# Shaping a nanobody against a ribosome hibernation promoting factor

A glutamate on an exposed strand marked the centre of the binding site on the target, the ribosome hibernation promoting factor from Bacteroidales. Around it gathered the CDR3 loop of a 125-residue nanobody. All structures and binding effects described here were predicted by computation, not observed in experiments.

Target sequence: MELTIQSVNFDATEQLKAFAEKKVKKLERFSDDIIQAEVILKVIKPDAASNKDAAVKLLLKHGEAYANKKADTFEEAIDLCTMAIEKQIMKTKSKKERQTTKN

Starting nanobody: EVQLVESGGGLVQPGGSLRLSCAASGVTSSNNLMGWFRQAPGKGREFVATHPNFGGRYRTNYADSVKGRFTISRDNAGNSVYLQMNSLRAEDTAVYYCLFWEFATPGNPKSYTYWGQGTQVTVSS

Numbering runs sequentially along each chain and follows no antibody convention. The target's glutamate, Glu38, accepted hydrogen bonds from binder Trp101, Ser111 and the backbone of Ala104. Nearby, binder Leu33, Phe54, Trp101 and Phe103 surrounded target Gln36, while the nanobody's framework rested on target Ile35, Leu59 and Lys61. A script made each candidate by introducing substitutions into the current lead, initially the starting nanobody.

## The strand face and the loops over it

The first candidate changed binder Leu33 to Arg and Ala104 to Ile. The leucine, in CDR1, had lain against target Gln36, and the alanine had touched target Ile40 while its backbone bonded to Glu38. The candidate's predicted affinity appeared far lower than that of the current lead, and it was discarded. No reliable binding arrangement emerged. A charge at 33 or a branched side chain at 104 could each have disrupted close packing, but their effects could not be separated.

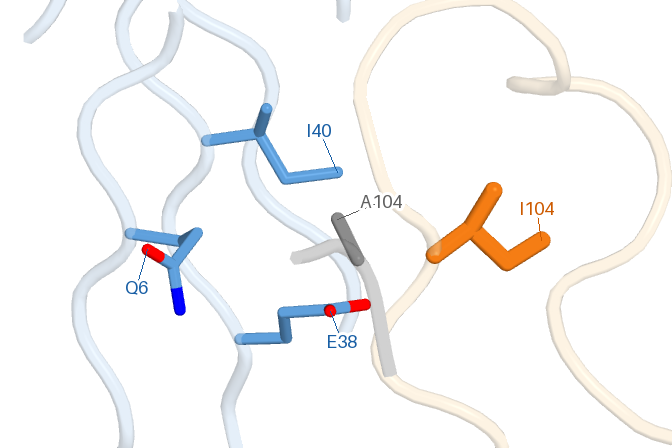
Ala104 to Ile, overlaid on the earlier design's pose, with the old side chain in gray, the new one in orange and target Gln6, Glu38 and Ile40 in blue. Here and below, any dashes link polar atoms that lie close in one sampled model; the text goes by what most predictions agree on, which may be fewer bonds.

The next candidate combined Pro52 to Tyr, at a CDR2 position that had grazed target Gln36, with Ala104 to His, beside target Glu38 and Ile40. Calculations indicated that the pair disfavored complex formation, so the lead stood. Tyr52 lay against Gln36 and hydrogen-bonded to target Thr4. His104 touched target Val8 and Ile40 but lacked the backbone bond to Glu38. Elsewhere, binder Thr113 gained a bond to target Glu64, while binder Thr50 and Pro109 parted from target Ile35 and Val8, respectively. The larger rings may have made their contacts by displacing their neighbours.

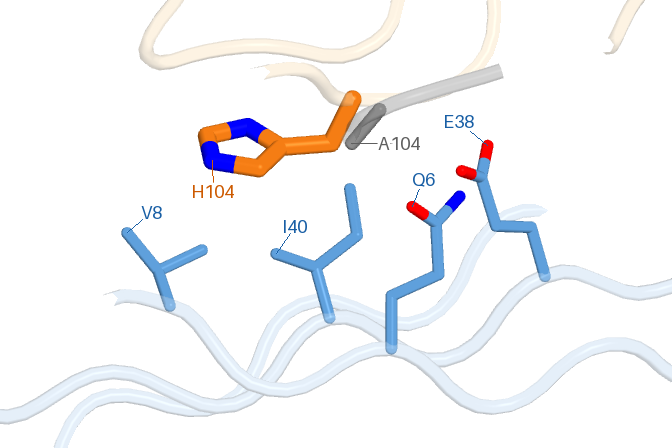
Ala104 to His, with target Gln6, Val8, Glu38 and Ile40.

Leu33 to Ile was then paired with Pro109 to Val, altering the binder's contacts with target Gln36 and Val8. Introducing them greatly lowered the modelled affinity, and neither was kept. The nanobody could not be placed on the target with confidence. Both new residues were hydrophobic, which suggested that side-chain shape or loop conformation mattered at one position or both.

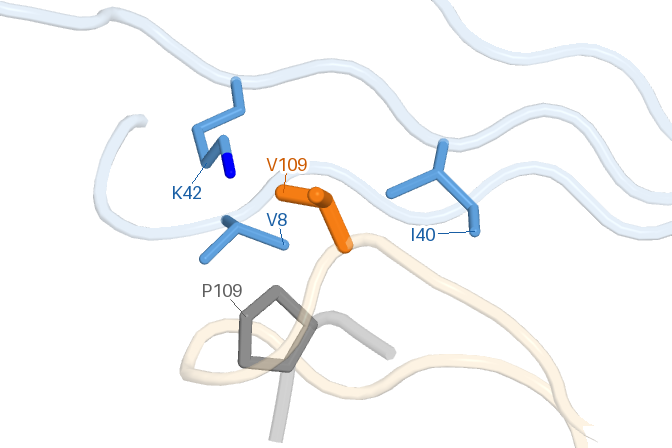
Pro109 to Val, overlaid on the earlier design's pose, with target Val8, Ile40 and Lys42.

## CDR3 between Glu38 and the target's Asn9 loop

Gly107 to Arg changed a binder residue that had no persistent contact with the target. When introduced alone, it had essentially no effect on predicted binding, and the lead was unchanged. The arginine found no steady partner either, presumably because it faced solvent.

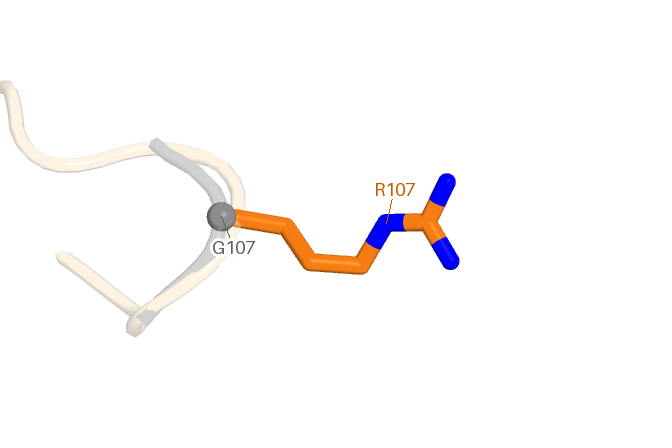
Gly107 to Arg, with no target residue near enough to be drawn.

Ala104 to Ser added a hydroxyl to the small binder residue that touched target Ile40 and bonded through its backbone to Glu38. Relative to the current lead, this candidate was predicted to bind worse, and it was dropped. Serine preserved those interactions and even added a hydrogen bond to Glu38, so the contacts alone did not explain the loss. Possibly the new bond failed to repay the cost of stripping water from the hydroxyl and carboxylate.

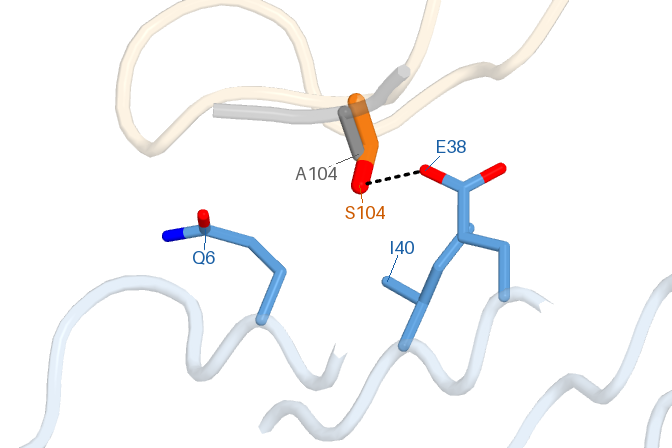
Ala104 to Ser, with target Gln6, Glu38 and Ile40.

Another candidate carried Pro106 to Arg and Tyr112 to Gln. The proline had rested on target Gln6, and the tyrosine had only brushed target Lys57. Its computed affinity appeared higher, and it became the current lead. Arg106 made a backbone-to-backbone hydrogen bond with target Asn9, a hydrogen bond to the backbone of Phe10 and a salt bridge with Asp11, whereas Gln112 had no lasting contact. A long, positive side chain plausibly suited this acidic target loop, although neither substitution was tested alone.

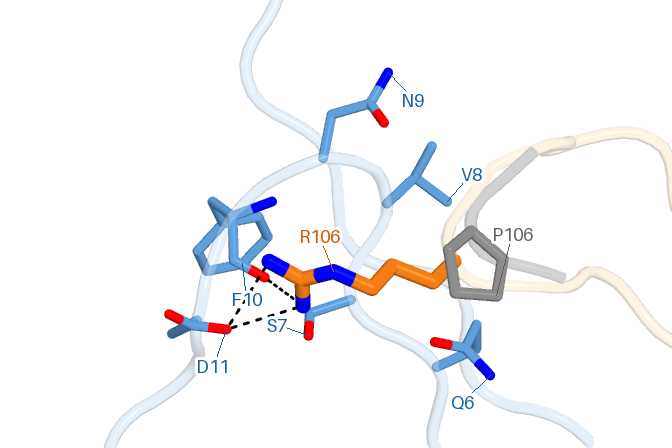
Pro106 to Arg, with the target stretch from Gln6 to Asp11.

On this lead, Ala104 to Thr again altered the residue beside target Glu38 and Ile40. The calculations indicated that it strongly disfavored complex formation, so alanine stayed. Threonine retained the backbone bond and the Ile40 contact and also touched target Gln6. As with serine, no missing contact accounted for the result. The position probably had little tolerance for added bulk or polarity, and threonine brought both.

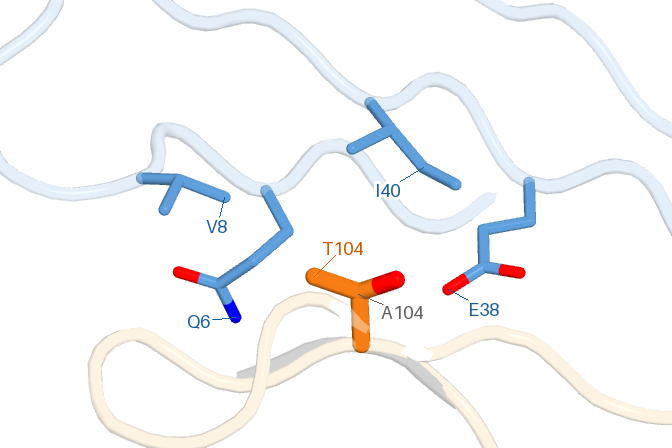
Ala104 to Thr, with target Gln6, Val8, Glu38 and Ile40.

Arg106 to Asn came together with Ser111 to Trp. The arginine had engaged target Asn9, Phe10 and Asp11, and the serine had bonded to Glu38. Introducing the pair sharply lowered the predicted affinity, and the lead was retained. No dependable model of the complex resulted. Asparagine could not form a salt bridge, and tryptophan may have crowded the space around Glu38, so either could have been responsible.

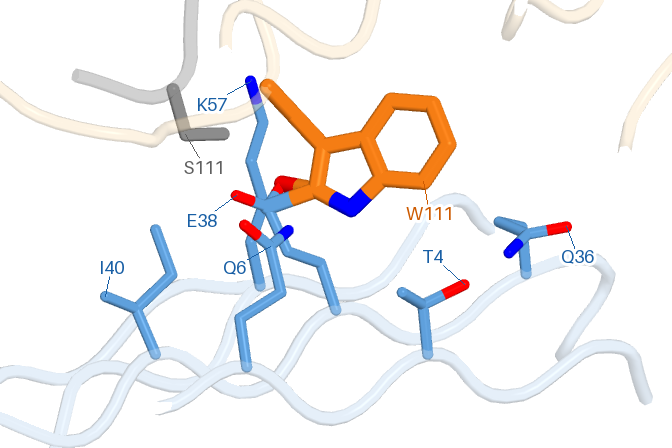
Ser111 to Trp, with target residues including Gln36, Glu38, Ile40 and Lys57.

Pro109 to Ser replaced the binder ring that lay against target Val8. When introduced into the lead, it improved modelled binding and was carried forward. Serine kept the Val8 contact and added a hydrogen bond to target Lys42. A small hydroxyl-bearing residue seemed to suit this spot between a hydrophobic side chain and an amine, and removing the proline may also have let the loop settle.

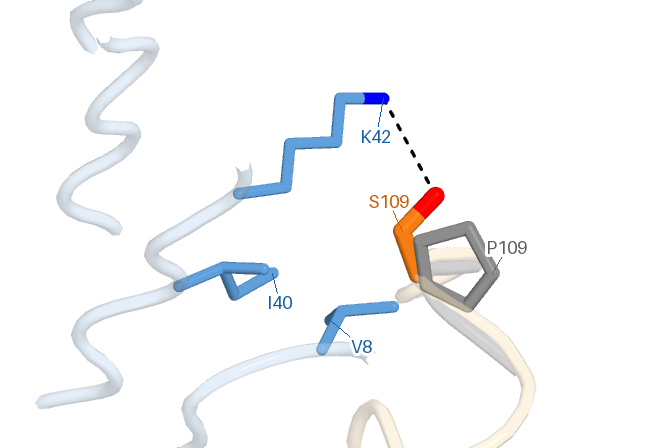
Pro109 to Ser, with target Val8, Ile40 and Lys42.

## The patches around target Gln36 and Val8

Phe103 to Ile replaced a binder ring that spanned target Thr4, Gln36 and Glu38. Relative to the current lead, the candidate was expected to bind far worse, and it was set aside. Isoleucine reached only Glu38, and binder Trp101 lost its packing against target Ala37 and Glu38. New hydrogen bonds, from the binder's Glu102 backbone and Ser111 to target Lys57 and from binder Thr113 to target Glu64, apparently could not compensate. The ring probably both covered the strands and supported Trp101.

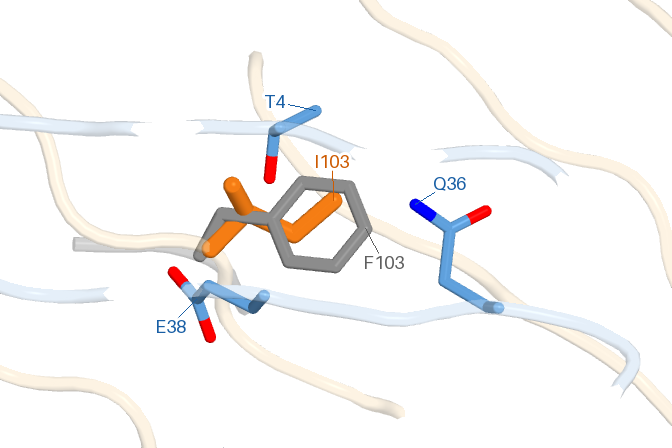
Phe103 to Ile, with target Thr4, Gln36 and Glu38.

Leu33 to Phe was tried with Asn108 to Pro. The leucine had contacted target Gln36, and the asparagine had skimmed target Val8. Predicted affinity appeared far lower than the lead's, and both substitutions were dropped. With no trustworthy placement of the binder, the cause remained open: the ring may have been too large, or proline may have bent CDR3 unfavorably.

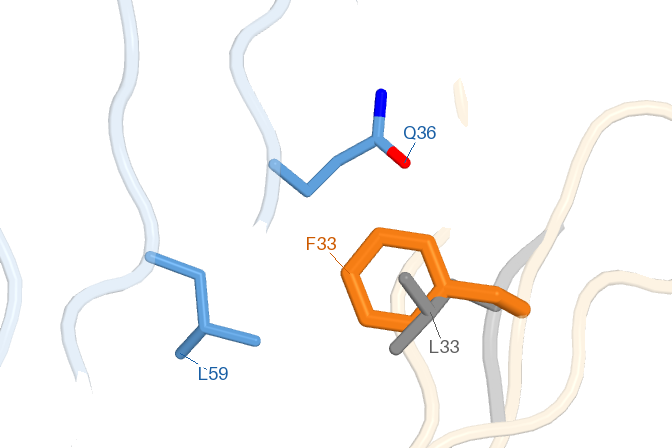
Leu33 to Phe, overlaid on the earlier design's pose, with target Gln36 and Leu59.

Ser109 to Thr added a methyl group to the binder residue that touched target Val8 and bonded to Lys42. Calculations indicated that this disfavored complex formation, and serine remained. Threonine still touched Val8 but lost the Lys42 bond. Binder Arg106 also lost its backbone bond to target Asn9, and Ala104 a contact with target Gln6. Branching next to the backbone had likely shifted the loop.

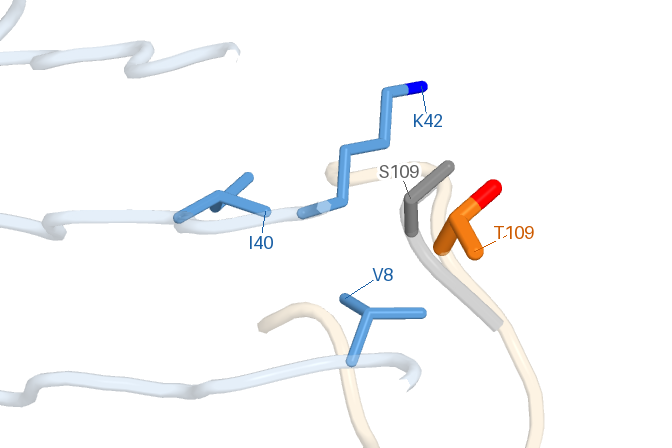
Ser109 to Thr, with target Val8, Ile40 and Lys42.

Phe103 to Leu returned to the ring over target Thr4, Gln36 and Glu38. Introducing it lowered the computed affinity, and phenylalanine was kept. Like isoleucine, leucine touched only Glu38, but this time Trp101 kept its packing, which may explain the smaller penalty. Hydrophobicity alone seemed no substitute for the reach of a flat ring.

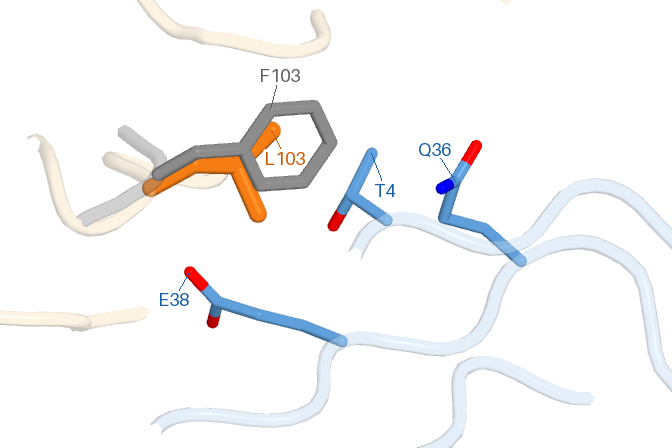
Phe103 to Leu, with target Thr4, Gln36 and Glu38.

## The target's Lys57 strand and its neighbours

Thr113 to Ala removed a binder hydroxyl at a position that hydrogen-bonded to target Lys57. When introduced, it left predicted binding about the same, and it was not adopted. Alanine made no steady contact, and binder Trp101 drew away from target Ala37, but the backbone of binder Ser111 picked up a bond to Lys57. The threonine's bond thus seemed replaceable.

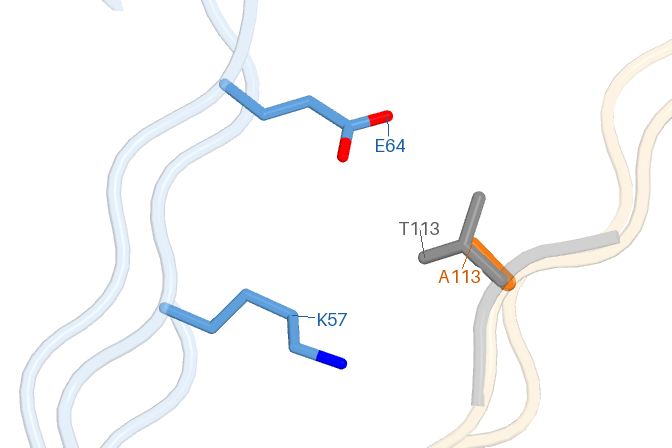
Thr113 to Ala, with target Lys57 and Glu64.

Pro52 to Val was combined with Gly107 to Arg, at binder positions that had only grazed target Gln36 and Asn9, respectively. Relative to the current lead, this candidate was predicted to bind better, and it took over as lead. Val52 settled against Gln36, while Arg107 lightly touched target Val8 and Asn9. Binder Leu33 gained contact with target Leu59, and Trp101 lost contact with target Ala37. Closer packing around the valine was a plausible explanation, since Gly107 to Arg had been neutral alone. That test used a different CDR3 sequence, however, so the arginine may have contributed here.

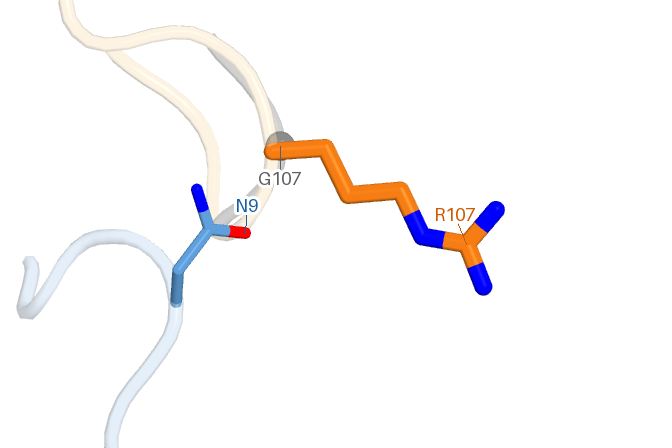
Gly107 to Arg, with target Asn9.

Leu33 to Tyr was then paired with Ala104 to Ser. The leucine now lay against target Gln36 and Leu59, and the alanine still met Glu38 and Ile40. Modelled affinity appeared far lower than that of the lead, which stayed in place. No convincing bound structure was obtained. Serine had already been unfavorable alone in the starting nanobody, and a bulky tyrosine may have compounded the damage.

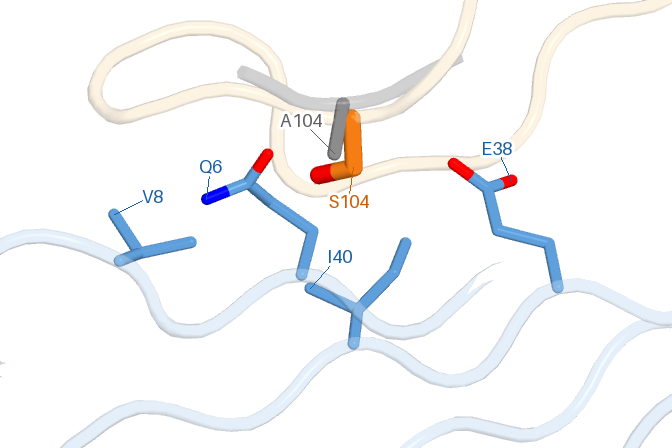
Ala104 to Ser, overlaid on the earlier design's pose, with target Gln6, Val8, Glu38 and Ile40.

## The whole interface

The best design carried Pro52 to Val, Pro106 to Arg, Gly107 to Arg, Pro109 to Ser and Tyr112 to Gln. It was predicted to bind far better than the starting nanobody, and its interface was modelled with confidence.

Final nanobody: EVQLVESGGGLVQPGGSLRLSCAASGVTSSNNLMGWFRQAPGKGREFVATHVNFGGRYRTNYADSVKGRFTISRDNAGNSVYLQMNSLRAEDTAVYYCLFWEFATRRNSKSQTYWGQGTQVTVSS

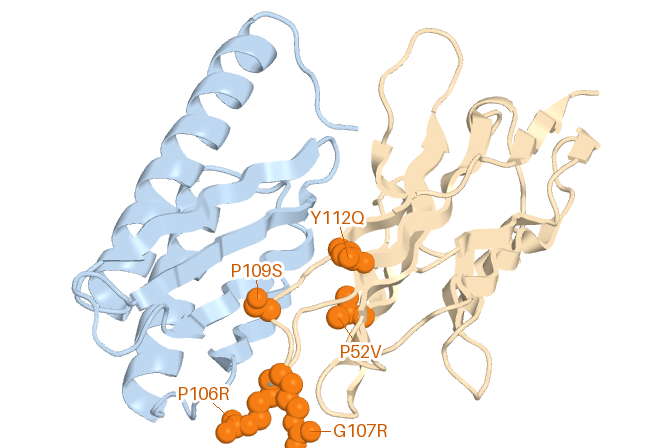
The final complex, with the target in pale blue, the binder in pale orange and the side chains that differ from the start as orange spheres.

The predictions favored a binder that covered the target's strands with aromatic and aliphatic side chains while supplying hydrogen bonds to target Glu38. Binder Trp101, Phe103, Ala104 and Ser111 formed this centre, with an aromatic ring preferred at 103 and a small, nonpolar side chain at 104. Binder Phe37, Phe47, Thr50 and Leu99 covered the patch formed by target Ile35, Leu59 and Lys61, although they, like Trp101, were never varied. Around the centre, the favored design placed Leu33 and Val52 against target Gln36, Arg106 against target Asp11 and the adjoining backbone, and a small, unbranched Ser109 beside target Val8 and Lys42. Binder positions 107 and 113 tolerated the substitutions tried.

The predictions argued against extra bulk or a hydroxyl at binder position 104, aliphatic replacements at 103 and branching at 109. They also counselled keeping Leu33, since every candidate that replaced it fared far worse, though always alongside a second substitution. An added hydrogen bond was no guarantee of stronger predicted binding, and preserving the close fit over the strands appeared to matter more.